# Recognition of an AMP-binding protein by a minibinder

The target was an AMP-binding protein from Escherichia coli, possibly a single domain of it. Its site combined a largely hydrophobic helical face, a short strand and the neighbouring loops. The binder had 84 residues. All structures and changes in binding described here were computed, and none was measured.

Target sequence: MQHEYALDAQDVVLQKTPCSFDVSVWEFFWPLMVGARLVMAPPEAHRDPQQLQQLIAQHRITTMHFVPSMLAAFVAALDDDAAVANCAALRQVFCSGEALSCELASRYQALVTAPLHN

Starting binder sequence: SPNIVLLPGTRRFFIEEMLRVERMIVEMMRRGGGDQGILRELMRQVRRLRRELEDPNLSEDELRRIVYRVFRVMMRVARERRRQ

Co-folded model of the target and the binder:
Amino acid sequence: MQHEYALDAQDVVLQKTPCSFDVSVWEFFWPLMVGARLVMAPPEAHRDPQQLQQLIAQHRITTMHFVPSMLAAFVAALDDDAAVANCAALRQVFCSGEALSCELASRYQALVTAPLHN
Amino acid sequence: SPNIVLLPGTRRFFIEEMLRVERMIVEMMRRGGGDQGILRELMRQVRRLRRELEDPNLSEDELRRIVYRVFRVMMRVARERRRQ
């Protein structure tokens, strides 16, 4: 079980609404253990890229997690300079749970400077 | 500044999570696995947290403290579930 990542007390983590007890407990606890801020996303925000951009800008979110299908939707919505600018606080993005294509990773890297971790 | 930022719907979300956890503990008890005394104590704690969350007059600080306790209880329940 991994308890360490590139999280520290300066990070602001956007936490999706938990959907499974087995998966979500460490996602809630880890940021609090290292002194980071935890922003609890409204229900279903992960399915609304425009809402995610707003939350990232408003709360200066540094850290997020996606499954690849949701990452694809998020990247597709980065369709102008303002959308990209709304995500300027991102420092790291995690992706897991499905296979991440090289094409999606390349599209992400073309638009977002924060490293994508798989 | 607070470690947890509570957006609209957070209280309702955690009430629903405590209900889900209550159902999970009932199922673990019915299967007969694990320490029944620990499961009953966890059920008492989860029910107490849900009742506290249902108070419409909670301050933001009170809600944040309850949410920390929710995380601790959820970790204990997850540990017991893995032992099943």

In the starting model, binder N3 and V5 formed backbone hydrogen bonds with the target strand at L38 and M40, and binder L7 lay beside the end of that strand. The binder's first helix reached target T17, P18 and F21. Its third helix covered the target's helical face from F21 to L32, with a salt bridge from binder R81 to target D22. Each variant was made from the running best, initially this design, and compared with it.

## 1. P2K, L7R and M24R

With P2K, L7R and M24R together, computed binding went down. Binder L7 had rested against target V39 through P42 and L55, and M24 against target F21, while P2 only grazed target R37. The variant could not be placed reliably. Putting charges at hydrophobic contacts may have been costly, but no single mutation could be blamed. The starting design was kept.

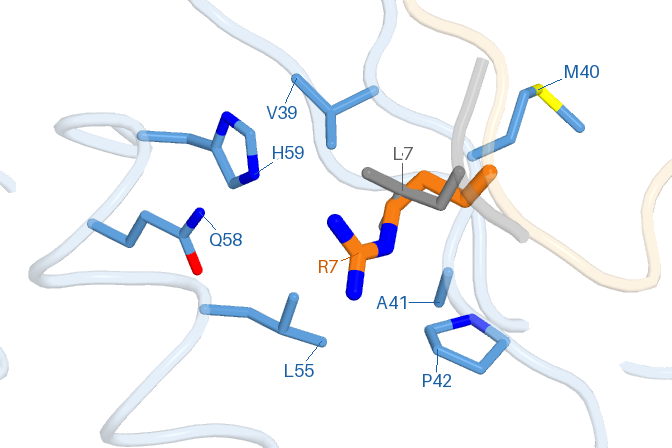
L7R near target V39 through P42, L55, Q58 and H59, with the old side chain in gray, the new one in orange and target residues in blue. These views use one predicted model apiece and draw its polar contacts as dashes; the text counts only contacts that most of the models share.

## 2. T10W

T10W was predicted to improve binding. The threonine, in the binder's first helix, had scarcely reached target M40. Tryptophan lay against target K16, T17, P18, M40 and A41 and hydrogen-bonded to the backbone of the last two. Its broad ring, which carries an NH donor, probably filled space that threonine had left open. Elsewhere, binder F71 gained target V25 and binder M75 lost target F29. This variant became the running best.

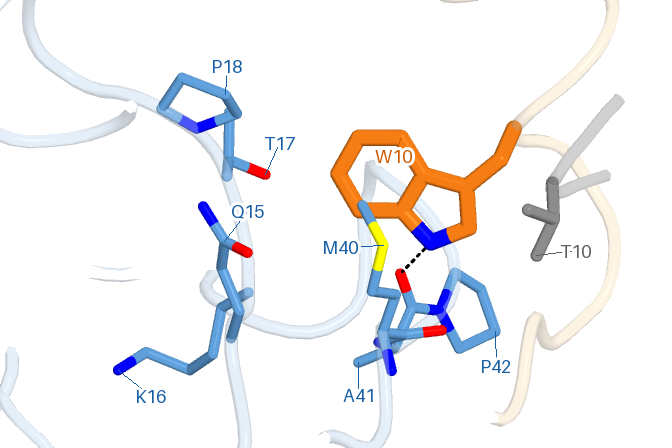
T10W beside target Q15 through P18 and M40 through P42.

## 3. L19R

L19R left computed binding about the same. Neither leucine nor arginine at this position in the first helix made a lasting contact with the target, which probably explains why the charge was tolerated. The running best was unchanged.

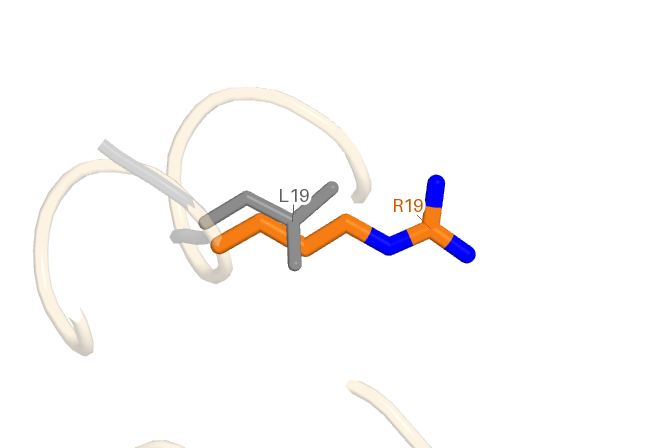
L19R, with no target residue close enough to be drawn.

## 4. W10S

W10S came out behind in the prediction. Tryptophan had spanned the target's K16–P18 loop and M40 and A41, and with serine no dependable binding arrangement emerged. Serine can hydrogen-bond but, like the original threonine, is small, so reach and surface area appeared to matter here. W10 stayed.

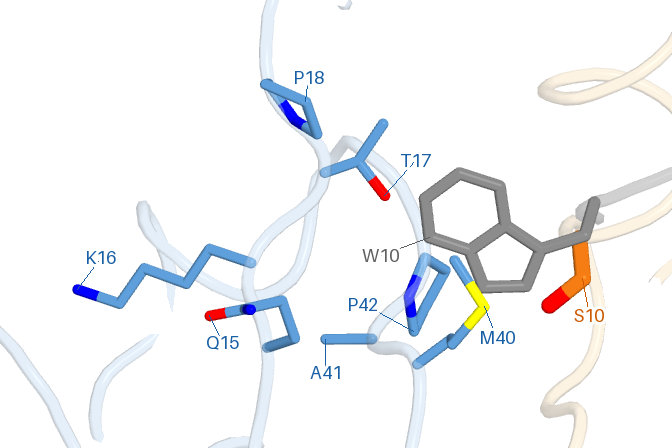
W10S beside target Q15 through P18 and M40 through P42.

## 5. F71I

F71I was predicted to impair binding. From the third helix, the phenylalanine had touched target V25, F28, F29 and M40. Isoleucine kept only F29, and binder Y68 and R72 both lost their hold on that residue. The shorter, branched side chain was still hydrophobic but apparently could not cover the same patch. F71 was retained.

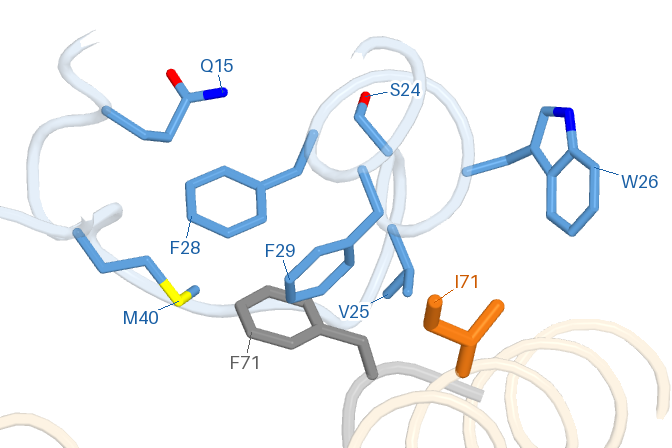
F71I among target Q15, S24, V25, W26, F28, F29 and M40.

## 6. V21M

V21M made no appreciable difference to predicted binding. Valine and methionine at this first-helix position both leaned on target F21, so the extra length found no new partner. Binder M75 regained target F29 without evident benefit, and the mutation was not carried forward.

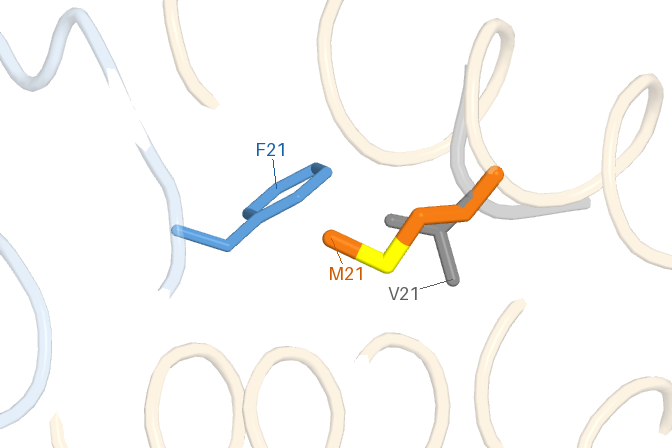
Binder mutation V21M beside target F21.

## 7. I4T, Y68H and F71L

When I4T, Y68H and F71L were combined, computed binding fell. Binder I4, in the strand, had contacted target L32 and M40. Y68 had met target F29 and L32, and F71 had covered the adjoining patch. The new complex was too uncertain to interpret. Each replacement was smaller or more polar, so together they may have stripped too much hydrophobic surface from one region. None was kept.

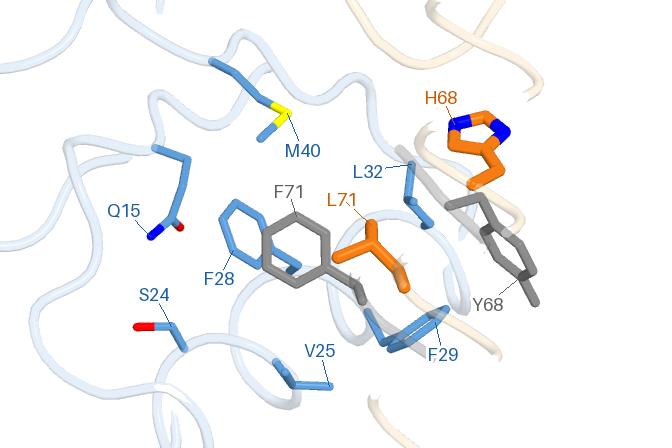
F71L and Y68H near target V25, F28, F29, L32 and M40.

## 8. N3A, F13Q and F71L

The combination of N3A, F13Q and F71L came out about level in the prediction. Alanine preserved the hydrogen bond to target L38, which needs only the backbone. Binder F13 had sat against target P18 and P43, whereas glutamine merely brushed the surrounding loops. L71 gave up the phenylalanine's contacts and only skimmed target L38.

The binder also shifted, with W10 losing target K16 and P18 and M75 gaining target F29. These contacts did not explain why predicted binding held up. The running best stood.

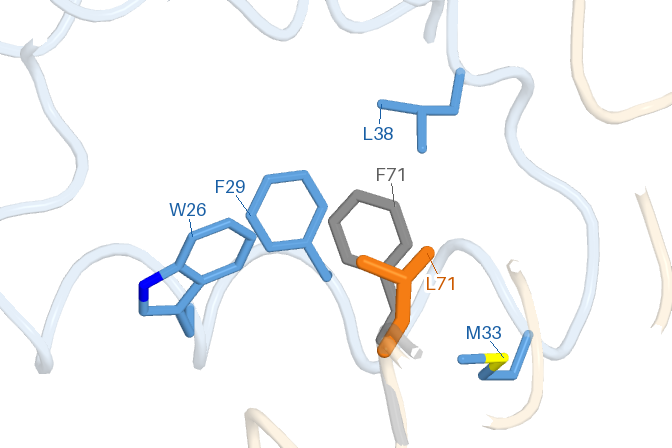
F71L near target W26, F29, M33 and L38, with the old binder laid onto the new pose.

## 9. L6F, E17N and R82V

L6F, E17N and R82V together barely moved computed binding. Phenylalanine in the binder strand touched target M40, as leucine had. Binder E17 had only brushed target F21, while asparagine met target C19 and hydrogen-bonded to its backbone. Position 82 stayed clear of the target. Binder M75 gained target F29, but I4, L7 and W10 lost target L32, A41 and K16, respectively. Gains and losses may have cancelled, and the variant was set aside.

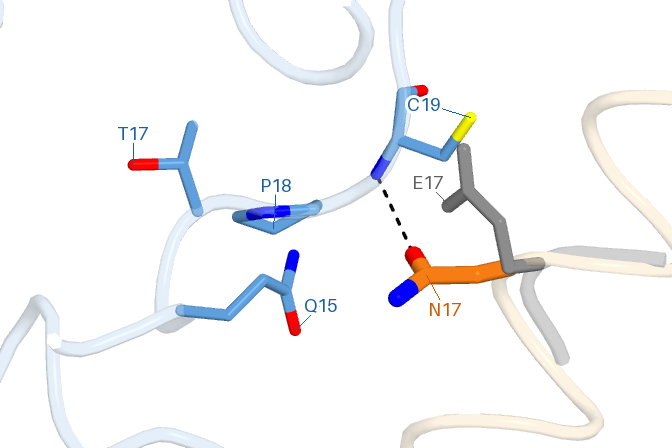
E17N near target Q15, T17, P18 and C19, with the old binder laid onto the new pose.

## 10. L7I, G9P and F14H

L7I, G9P and F14H jointly lowered computed binding. Isoleucine kept target V39, P42 and the backbone bond to M40, but exchanged side-chain contact with M40 and A41 for H59. Proline, in the following loop, settled against target P43. Histidine largely lost the contact that binder F14 had made with target M40.

Binder W10 also lost target K16, P18 and its hydrogen bond to M40. That disturbance may have outweighed the new contacts, though it could not be traced to one mutation. All three were dropped.

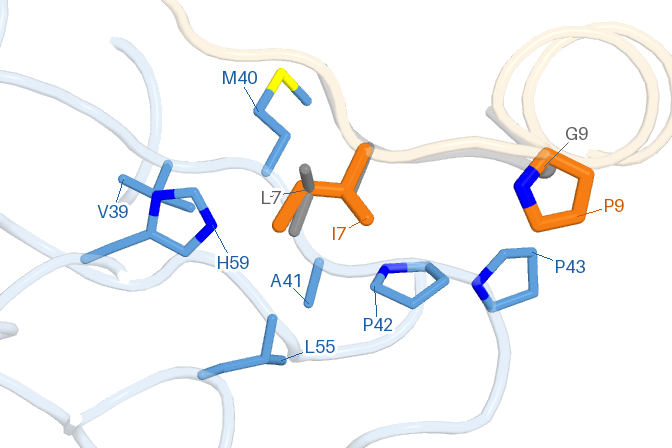
L7I and G9P near target V39 through P43, L55 and H59.

## 11. G9W

G9W put the design behind in the prediction. Glycine had made only glancing contact with target P43, and the tryptophan variant had no well-defined placement. A large ring may have crowded the target loop or strained the binder's turn into its first helix. G9 remained.

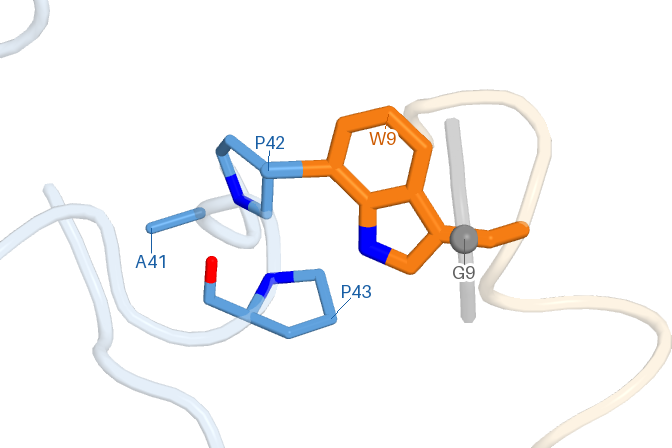
G9W beside target A41, P42 and P43.

## 12. F13M, V21W and M74V

With F13M, V21W and M74V, computed binding dropped sharply. Binder F13 had contacted target P18 and P43, while V21 and M74 flanked target F21 from separate helices. The model gave no trustworthy new arrangement. Reshaping both sides of that ring may have spoiled the fit even though all the replacements were hydrophobic. The running best was retained.

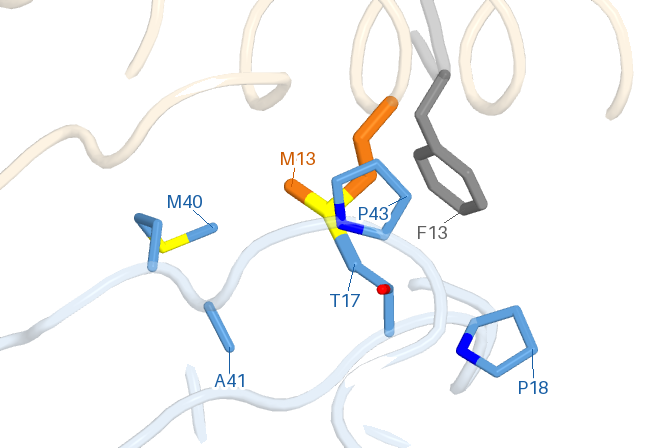
F13M near target T17, P18, M40, A41 and P43.

## 13. Y68H, F71Y and R82I

Y68H, F71Y and R82I together came out far behind in the prediction. Binder Y68 and F71 had shared the hydrophobic surface around target F29, and R82 had had no steady partner. The variant's position on the target was unresolved. Histidine and the added tyrosine hydroxyl may have been too polar for this surface, but neither was tried alone. The mutations were discarded.

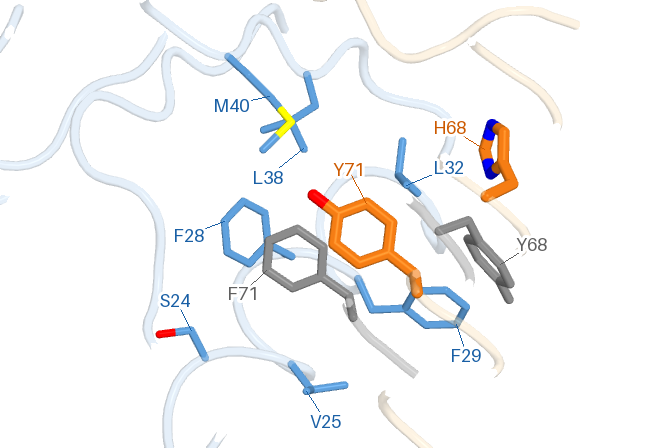
F71Y and Y68H near target V25, F28, F29, L32, L38 and M40.

## 14. L7Y, L19R and I66L

L7Y, L19R and I66L together raised computed binding greatly. Leucine at position 7 had contacted target V39 through P42. Tyrosine kept A41 and P42, reached L55 and hydrogen-bonded to H59, while giving up V39 and M40. Its ring and hydroxyl plausibly suited a hydrophobic patch with a polar rim.

Positions 19 and 66 made no steady target contact, and L19R alone had been neutral. L7Y was therefore the likeliest contributor, although it was not isolated. Elsewhere, binder N3 gained a hydrogen bond to target R37 and M75 regained target F29, while W10 lost some contact with target A41 and E17 came near the like-charged target D22. All three mutations entered the running best.

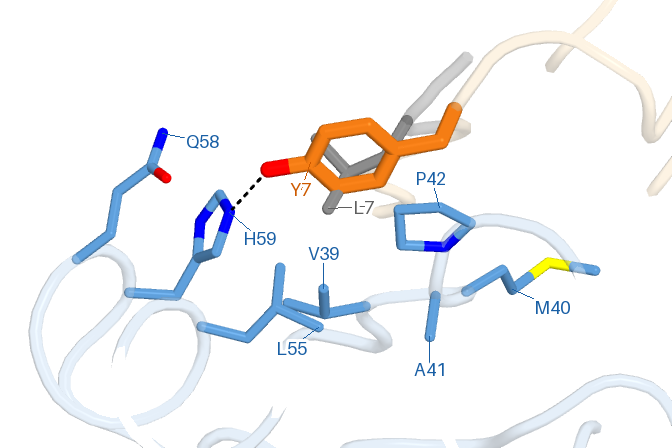
L7Y among target V39 through P42, L55, Q58 and H59.

## 15. I4L, V5I and E17D

I4L, V5I and E17D were together predicted to impair binding severely. In the binder strand, L4 traded target L32 for L38, and I5 traded target R37 for H59 while keeping its backbone bonds. The shorter D17 left target F21 and D22 and hardly reached C19. Binder N3 lost its hydrogen bond to target R37 and W10 lost target K16, although Y7 and W10 gained contacts elsewhere. These modest rearrangements did not clearly explain so large a loss. The running best stayed.

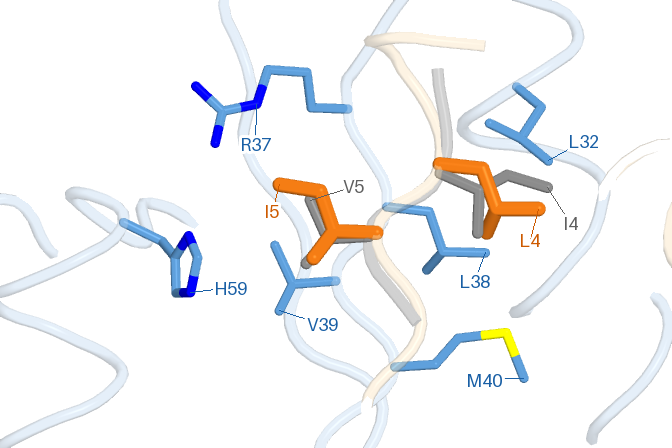
V5I and I4L near target L32, R37 through M40 and H59.

## 16. I4V, W10M and E17Y

Under I4V, W10M and E17Y, computed binding went down steeply. Valine kept target L32 but lost M40. Of the tryptophan's partners, methionine retained only M40, without the hydrogen bonds. Y17 lay against target F21 and V25. The binder shifted, and Y7 left target L55 and H59 for T17, M40 and P43. Losing the tryptophan was a plausible cause, consistent with W10S, though the other mutations may have contributed. The variant was not kept.

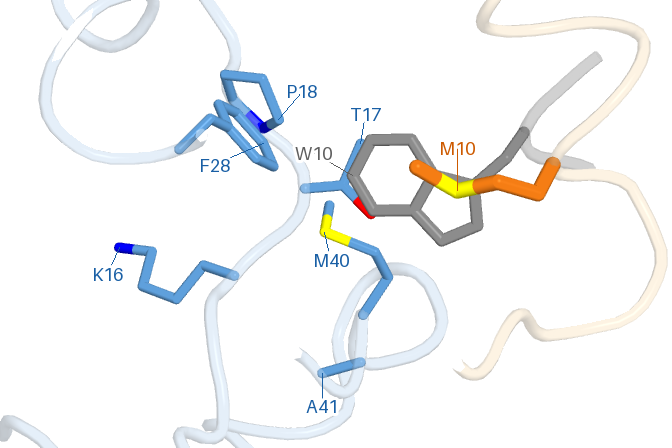
W10M near target K16, T17, P18, F28, M40 and A41.

## 17. E17A, R72Q and R81F

E17A, R72Q and R81F left the design far behind in the prediction. Alanine kept target F21 and removed the like-charge pairing with D22. However, Q72 lost the arginine's contact with target F29, and F81 replaced the salt bridge to D22 with contact to target V23. Binder N3 and V5 also lost target R37. These losses may have outweighed the relieved repulsion and some new contacts from the first helix. The running best was unchanged.

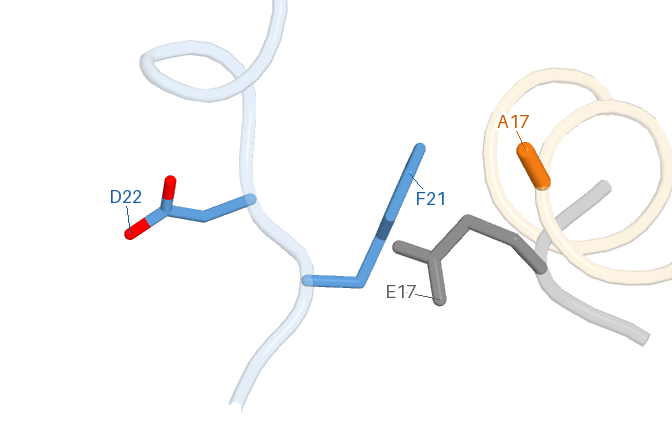
E17A beside target F21 and D22.

## What the target wants from a binder

The best design overall was variant 14, which carried L7Y, T10W, L19R and I66L. It came out far ahead of the start in predicted binding, with a confidently modelled interface.

Final binder sequence: SPNIVLYPGWRRFFIEEMRRVERMIVEMMRRGGGDQGILRELMRQVRRLRRELEDPNLSEDELRRLVYRVFRVMMRVARERRRQ

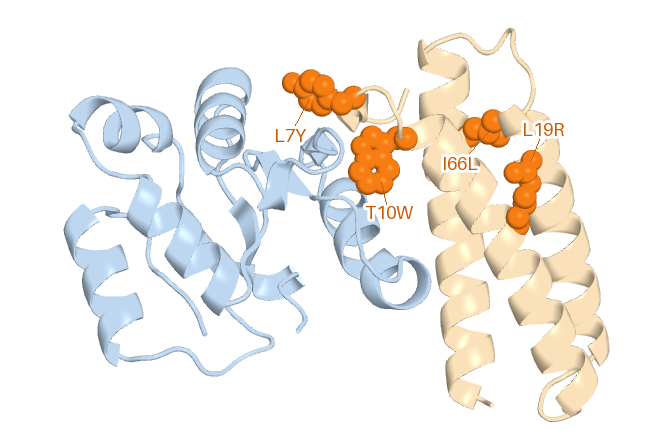
The whole final complex, with the target in pale blue, the binder in pale orange and side chains that differ from the start as orange spheres.

The predictions favored a binder strand paired through N3 and V5 with the backbone of target L38 and M40. They favored tryptophan at binder position 10, bridging the target's K16–P18 loop and M40 and bonding to its backbone. The best design also had tyrosine at position 7, reaching target L55 and H59.

On the target's helical face, the predictions favored hydrophobic cover from binder Y68, F71, M74 and M75, with I4 alongside. Phenylalanine was preferred to isoleucine at 71, although leucine was tolerated in one shifted, multiply mutated variant. In the final model, binder R20 and R81 formed salt bridges with target D22, though their value was not tested separately. Binder position 19 tolerated arginine, and position 21 methionine.

The predictions argued against a small side chain at binder position 10 and tryptophan at 9. Less certainly, because the mutations came in groups, they also argued against adding charge or polarity at hydrophobic contacts, removing R72 and R81, and assuming that similar side chains in the strand were interchangeable.